# Reshaping a minibinder against a Curtobacterium methyltransferase

The surface this binder covers includes an exposed strand edge, a neighbouring hydrophobic helix face and a patch of mixed polar and nonpolar side chains. It belongs to the target, a class I SAM-dependent methyltransferase from Curtobacterium. All structures and binding outcomes here are computed, not measured.

Target sequence: MTDVADYGAQFADIYDDLIPRVSFTDDMVRWVLALVDEAAPSVLELGVGTGRVLVPLARVLRGRGSNASLVGVDASPEMLARLDATARGLDVCAVTADIRAFRTEERFDMVLCVCNTIGMSIDPGAEAEVFLTAAAALRPGGVLVVETQNAELIRAFFGPDGPGAVFAPYPGRTRGLVSFGSVVDEVFHADQVWIDGDRVVRRNESVRLADVADLIRWADAAGLRLEGHYTDLSGQPADRPSVHDVLVFRAH

Starting 68-residue minibinder: SSSKGEIDIIVSKNDKGEDDVTIDASPDNPGIPLLKKIAKAKYGIDDDDDDDDDDAKLVILLLELLFF

Modelled complex:
Amino acid sequence: MTDVADYGAQFADIYDDLIPRVSFTDDMVRWVLALVDEAAPSVLELGVGTGRVLVPLARVLRGRGSNASLVGVDASPEMLARLDATARGLDVCAVTADIRAFRTEERFDMVLCVCNTIGMSIDPGAEAEVFLTAAAALRPGGVLVVETQNAELIRAFFGPDGPGAVFAPYPGRTRGLVSFGSVVDEVFHADQVWIDGDRVVRRNESVRLADVADLIRWADAAGLRLEGHYTDLSGQPADRPSVHDVLVFRAH
Amino acid sequence: SSSKGEIDIIVSKNDKGEDDVTIDASPDNPGIPLLKKIAKAKYGIDDDDDDDDDDAKLVILLLELLFF
């Protein structure tokens, strides 16, 4: 069983080098910051990783002269060491903790739980605990943003009719990505192998699948009310199918 | 491919030296129709189009699904 710390350690050495990721764009920064009335919100990111989301937000906020609290929580000290490098000069506080149980006396305008973080603690019931963590960290009227994979699509590609595999070779060299996946007891297991000449990097990911209805129920039980449902972090309304779901919840 | 869950992404060069991406999956793969529906909604791609540019967009969506 891979826990959150093991997940981060597997990816930390190669995370920035190996696979191009969707950038967290200026439009996404603008949209996320517009979710609250505060021009300079305090922000907590649960599962901050290397700061793909929090660091661009921090750059904009500090550029505006904000002294608001910016905190990133992750179970992986290796991920947080990389965050410290990418966030240098931005006054971002890195905290090693389990997001199911993290508590602080501080109340934030915004909590982010993105990049499938809600499902990364695969134990049944962990999602509800993460919603409780987020709710406890929010000021009244603050927002929680959750981003997840489309569970129906994952089940369709990797569900009980057999495991799936994606082979993505790159021509001209011994280079490619092999991604194996399966769904067992509502947990999506992915085993990815990236090959570049003599370099072979393996990474494993396990995430408990959650449907949007489950996320809404867990949020409601934590006192968080759904305010909006989108297909990405730039505010595309979820009036169409998508590979991801983004849910915005409001604390009372 | 005889396996329902196997997806081959084929990357080659076209006549102009540009990267050309195709997706090769079983017609019975239950994820492919859903992915095509998403591509149509996002990119305006015709479901019946065999254009290699359309396959590149399917590959992008598949990788986005798998890697945030």

Each trial alters the parent, meaning the best design so far. Residues are the binder's unless marked as the target's.

## Trial 1: I7V/I32L/L66R/F67V

Q: Is I7V/I32L/L66R/F67V predicted to improve on the parent?

A: No, it is a large step backward, with no reliable placement on the target. In the parent, Ile7 and Ile32 meet target Phe157, Leu66 meets target Phe158 and Phe188, and Phe67 meets target Leu177 and Gln192. Burying arginine among aromatic rings may be costly, but no change is isolated.

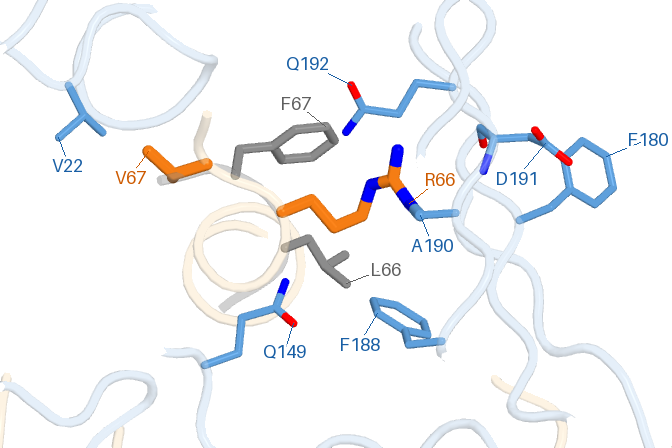
L66R/F67V, with old side chains gray, new ones orange, and target residues including Gln149, Phe188 and Gln192 blue. Here and below, any dashes link polar atoms that lie close in one sampled model; the text counts only contacts that most of the models share.

## Trial 2: E6V/D8I/D19L/I60K

Q: What is the net effect of E6V/D8I/D19L/I60K on binding?

A: A predicted gain, and this variant becomes the parent. Asp19 only grazes target Tyr170, whereas Leu19 rests against target Asp17. Lys60 reaches target Pro20, and the unchanged Lys4 gains a salt bridge to target Asp161. Positions 6 and 8 stay peripheral. Removing three carboxylates may suit a surface bearing acidic residues, though the credit cannot be divided.

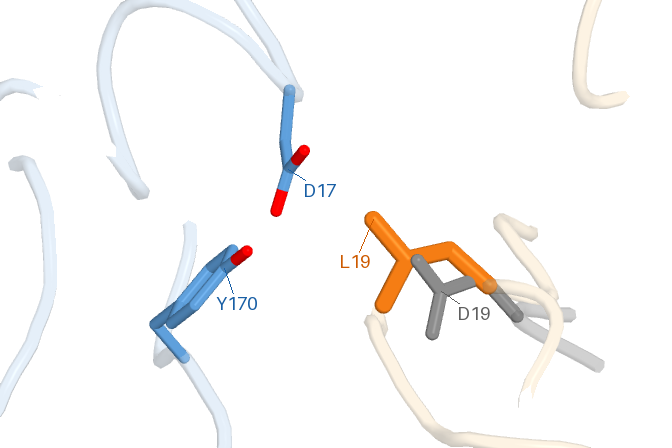
D19L beside target Asp17 and Tyr170.

## Trial 3: A56K/L65F

Q: Does A56K/L65F bind less or more avidly than the parent?

A: Less avidly, by prediction. Lys56 adds a salt bridge to target Asp17, and Phe65 trades packing against target Phe157 for Gln149. Glu64 loses its backbone hydrogen bond to target His244, suggesting that the larger ring nudges the end of the binder's second helix.

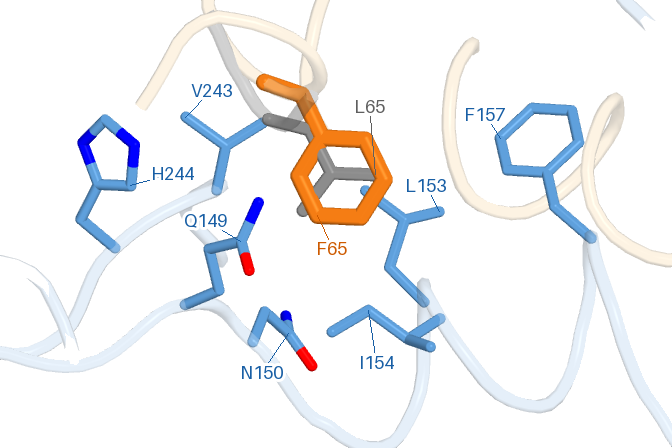
L65F among target Gln149, Leu153, Phe157 and Val243.

## Trial 4: I7F/I8F/L34W/L65I

Q: Is I7F/I8F/L34W/L65I positive, negative or null for affinity?

A: Strongly negative, as modelled. Phe7 keeps the old contacts, Phe8 leans on target Phe167, Trp34 adds target Ala156, and Ile65 adds target Phe188. However, Asn29 and Ile32 leave target Phe157, and Leu61 leaves target Val243. The added bulk may pry these neighbours away.

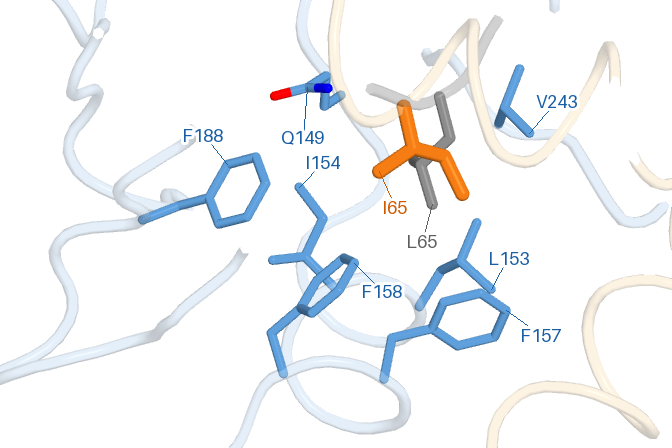
L65I among target Leu153, Ile154, Phe157 and Phe188.

## Trial 5: I38W/F68K

Q: Is I38W/F68K bad news for binding?

A: Yes, the prediction is far worse. Trp38 adds contacts with target Asn150 and Leu153, and Lys68 forms a salt bridge with target Glu147. Meanwhile the Lys4 salt bridge, the Glu64 hydrogen bond and Ala41's contact with target Pro241 disappear. An oversized tryptophan or the cost of stripping water from lysine could be responsible.

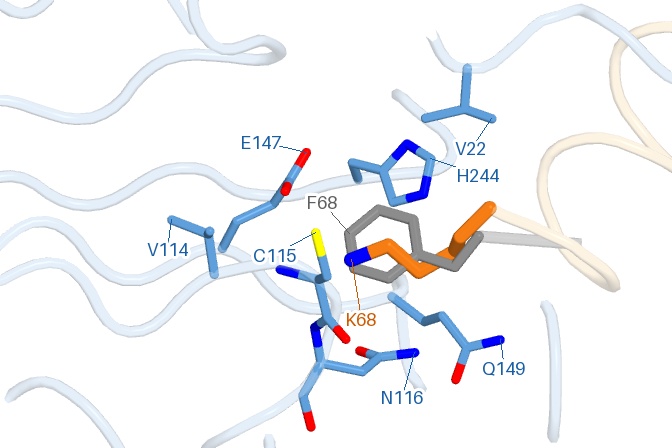
F68K near target Cys115, Asn116, Glu147 and His244.

## Trial 6: L65V/F68M

Q: Is L65V/F68M predicted to improve on the parent?

A: No, it is roughly equal, and the parent stays. Val65 loses target Phe157 but keeps its backbone hydrogen bond to target Gln149. Met68 retains the ring's partners, including target Cys115, Glu147 and His244, so a flexible nonpolar chain appears able to fill similar space.

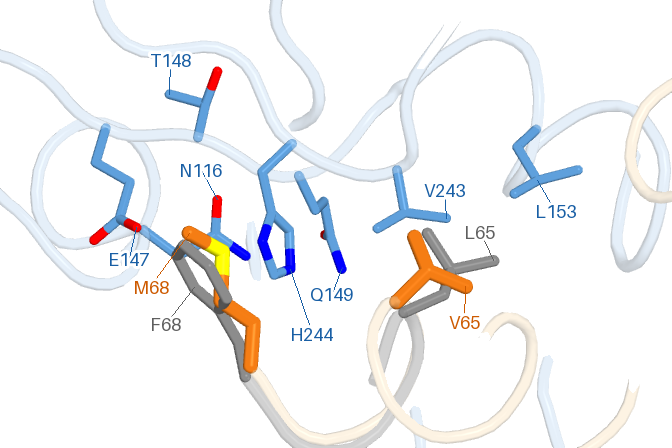
L65V/F68M near target Glu147, Gln149, Leu153 and His244.

## Trial 7: I9V/P30F/K60Q/L61Y

Q: What is the net effect of I9V/P30F/K60Q/L61Y on binding?

A: A large predicted loss. In the parent, Ile9 lies against target Val166 and Ala168, while Pro30, Lys60 and Leu61 touch target Ala156, Pro20 and Val243, respectively. The variant's position is too uncertain for contacts to explain the result.

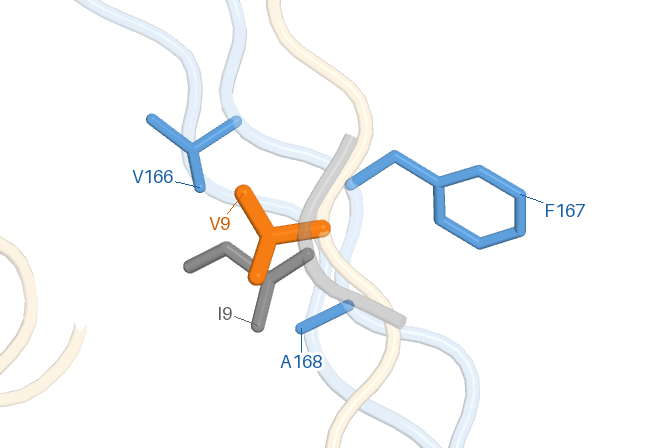
I9V laid onto the parent's pose, beside target Val166, Phe167 and Ala168.

## Trial 8: I32F/Y43F

Q: Does I32F/Y43F bind less or more avidly than the parent?

A: Less avidly, as computed. Ile32 sits against target Phe157, which Phe32 merely brushes. Position 43 has no lasting target contact in either form. Poorer packing at 32 is plausible, although losing the tyrosine hydroxyl could affect the binder's own fold.

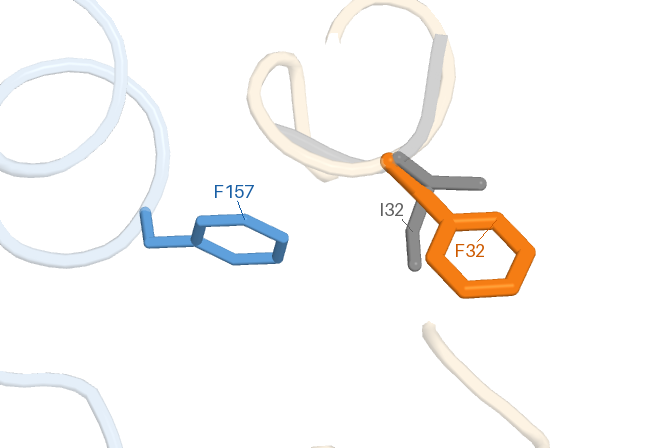
I32F beside target Phe157.

## Trial 9: L19F/L66F

Q: Is L19F/L66F positive, negative or null for affinity?

A: Negative, by prediction. Both rings keep the leucines' partners, with Phe19 adding target Tyr170 and Phe66 adding target Val166. Lys4 loses its packing against target Asp161, but the contacts offer no clear explanation.

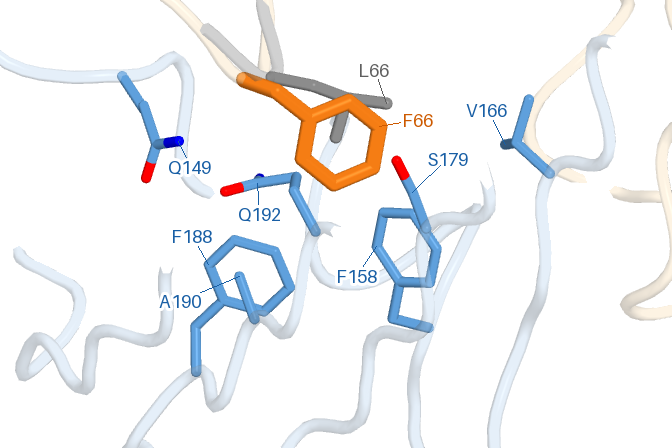
L66F among target Phe158, Val166 and Phe188.

## Trial 10: S1G/G31R/L34F/F68Y

Q: Is S1G/G31R/L34F/F68Y bad news for binding?

A: Yes, predicted binding is far worse, and the binder shifts. Arg31 hydrogen-bonds to the backbone of target Ala156 and Phe157, Phe34 leaves target Glu152 and Leu153, and Tyr68 keeps only target Cys115 and Asn116. Gly5 loses its backbone pairing, and Ile7 its hydrophobic contacts. Larger side chains on the first helix may force the shift.

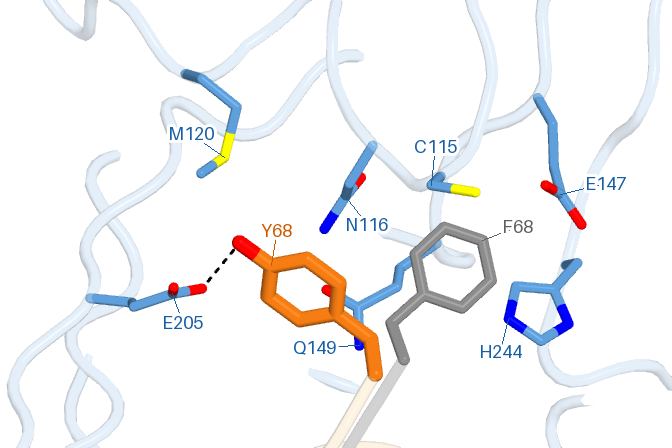
F68Y near target Cys115, Asn116, Glu147 and His244.

## Trial 11: S12G/I38R/A41R/F68P

Q: Is S12G/I38R/A41R/F68P predicted to improve on the parent?

A: No, it falls far behind and yields no dependable complex. The parent's Ile38 and Ala41 cover the target loop from Arg240 to Val243. Two arginines could crowd that loop and repel target Arg240, while proline lacks Phe68's reach. None of these effects is tested alone.

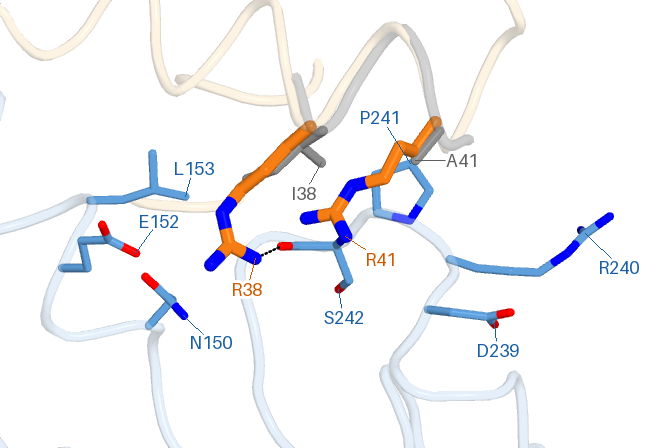
I38R/A41R near target Arg240, Pro241 and Ser242.

## Trial 12: L19Y/L62K

Q: What is the net effect of L19Y/L62K on binding?

A: A large computed loss, with no trustworthy binding position. In the parent, Leu19 touches target Asp17 and Leu62 touches target Phe157. A charge in the hydrophobic centre at 62 is a likely problem, although Tyr19 may contribute.

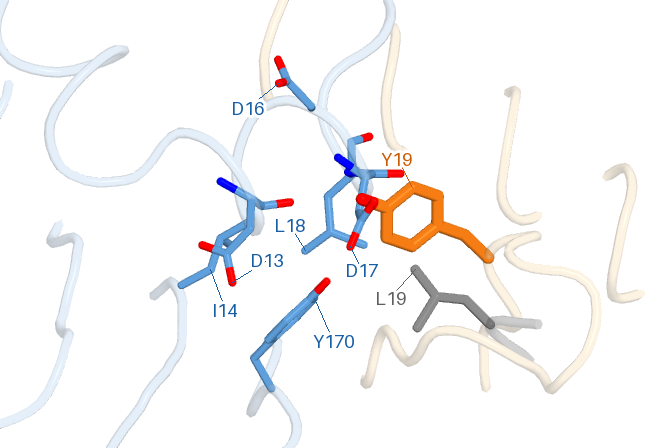
L19Y laid onto the parent's pose, near target Asp17, Leu18 and Tyr170.

## Trial 13: I38V/L63Y/L66Y/F68K

Q: Does I38V/L63Y/L66Y/F68K bind less or more avidly than the parent?

A: Far less avidly, by prediction, and its placement is unresolved. All four parent residues touch the target, including Leu63 at target Leu18, Ile19 and Pro20, and Leu66 at target Phe158 and Phe188. Two bulky tyrosines and a charge may fit poorly in place of nonpolar side chains.

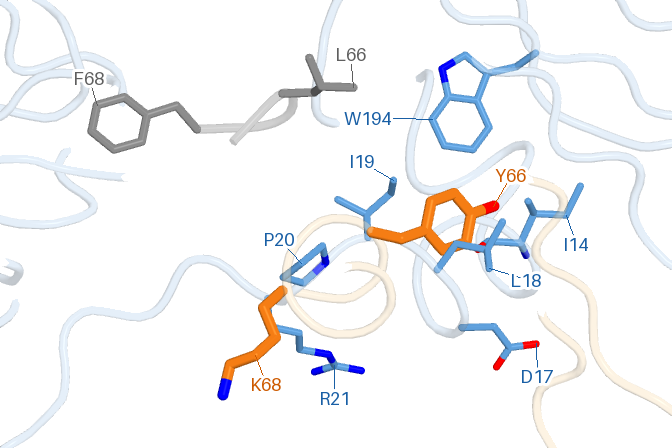
L66Y/F68K laid onto the parent's pose, with target Leu18, Ile19, Pro20 and Trp194.

## Trial 14: F67N/F68I

Q: Is F67N/F68I positive, negative or null for affinity?

A: Negative, as modelled. Asn67 gives up the ring's packing and makes a backbone hydrogen bond to target Arg203. Ile68 moves into the vacated site at target Leu177, Gln192 and Trp194, abandoning the patch around target Cys115 and His244. The loss may come from filling only one of the two sites.

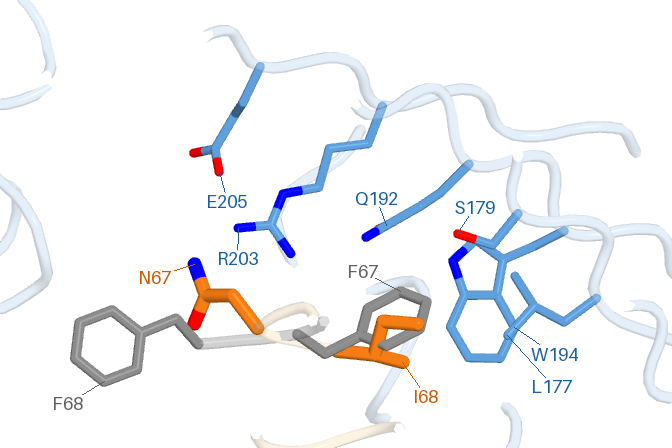
F67N/F68I, with the parent laid onto the new pose, near target Leu177, Gln192, Trp194 and Arg203.

## Trial 15: L63M/F68R

Q: Is L63M/F68R bad news for binding?

A: It is predicted to be neither good nor bad, so the parent stays. Met63 keeps target Leu18 and Pro20 but loses target Ile19. Arg68 forms a salt bridge with target Glu147, which may offset lost ring packing and the nearby positive charge of target Arg52.

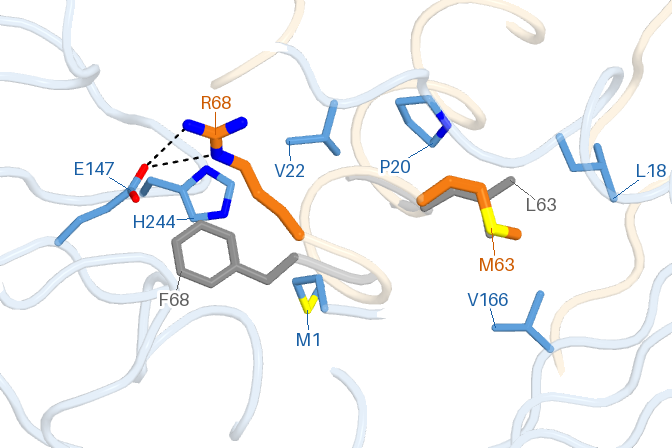
L63M/F68R near target Leu18, Pro20, Glu147 and His244.

## Trial 16: K4R/P30R/L62F/F68V

Q: Is K4R/P30R/L62F/F68V predicted to improve on the parent?

A: No, it is a step backward. Arg4 lacks the salt bridge to target Asp161, Arg30 only skims target Ala156, and Val68 loses target Asn116, Glu147 and Thr148. These losses may outweigh Phe62's added contacts with target Phe158 and Val166.

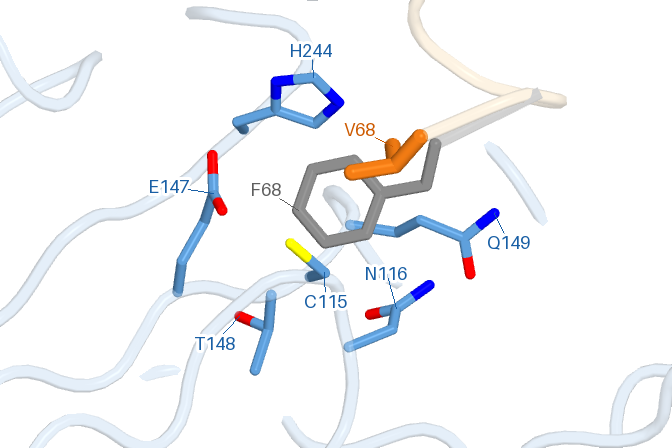
F68V near target Cys115, Glu147, Gln149 and His244.

## Trial 17: G5N/L63M

Q: What is the net effect of G5N/L63M on binding?

A: A predicted gain, and both changes carry forward. Asn5 keeps glycine's backbone pairing with target Ala165 and adds a side-chain hydrogen bond to the backbone of target Asp161. Met63 retains only target Pro20. The new bond may anchor the binder's loop, though neither change is tested alone.

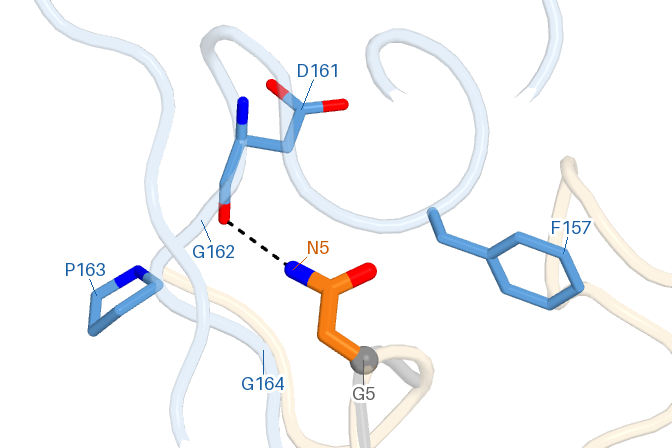
G5N beside target Asp161, Gly162, Pro163 and Gly164.

## Trial 18: S1N/K4R/I7A/G31L

Q: Does S1N/K4R/I7A/G31L bind less or more avidly than the parent?

A: Less avidly, as computed. Arg4 loses target Asp161, which Asn1 hardly reaches. Ala7 keeps its backbone pairing but loses target Val166. Leu31 settles on target Phe157 as Ile32 and Leu35 leave it, suggesting that the new side chain displaces its neighbours.

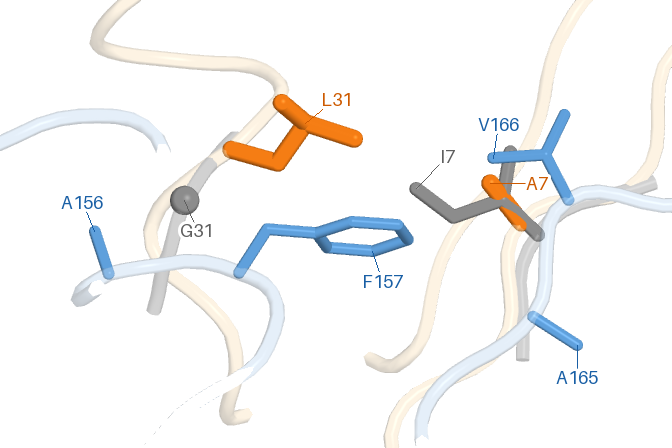
I7A/G31L near target Ala156, Phe157, Ala165 and Val166.

## The resulting design: G5N/E6V/D8I/D19L/I60K/L63M

The best design combines trials 2 and 17. It is predicted to bind far better than the start, with a confidently modelled interface.

Its sequence: SSSKNVIIIIVSKNDKGELDVTIDASPDNPGIPLLKKIAKAKYGIDDDDDDDDDDAKLVKLLMELLFF

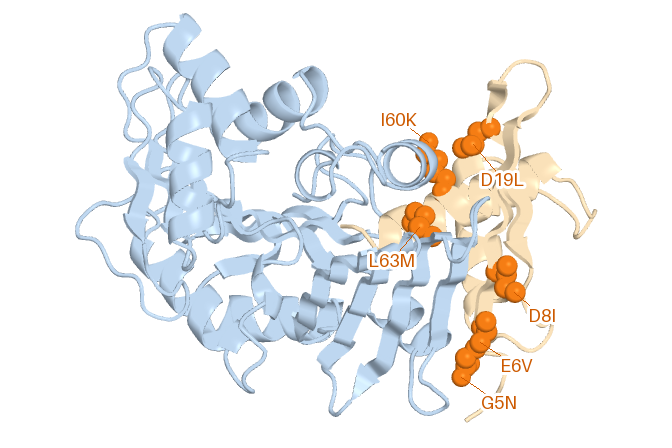
The whole complex, with the target pale blue, the binder pale orange and side chains that differ from the start as orange spheres.

## What this target wants

The predictions favour a binder strand whose positions 5, 7 and 9 pair with the backbone of target Ala165 and Phe167, with Ile7 and Ile9 covering target Val166. Beside it, they favour aliphatic side chains: Ile32, Leu35, Leu62 and Leu65 around target Phe157, Leu34 at target Leu153, Leu66 at target Phe158, and Ile38 and Leu61 at target Val243.

At the tail, Phe67 and Phe68 fill separate sites. Position 68 appears to accept long methionine or arginine side chains, while variants with lysine, tyrosine, proline, isoleucine or valine there fare worse. At the rim, the favoured design places Lys4 and Asn5 against target Asp161 and carries fewer acidic residues, with Leu19 beside target Asp17.

Because every trial combines changes, these preferences are inferences. The predictions argue against charges at 38, 41, 62 or 66, against enlarging Gly31, and against swapping well-fitted aliphatic residues for aromatic ones, even when the rings add contacts.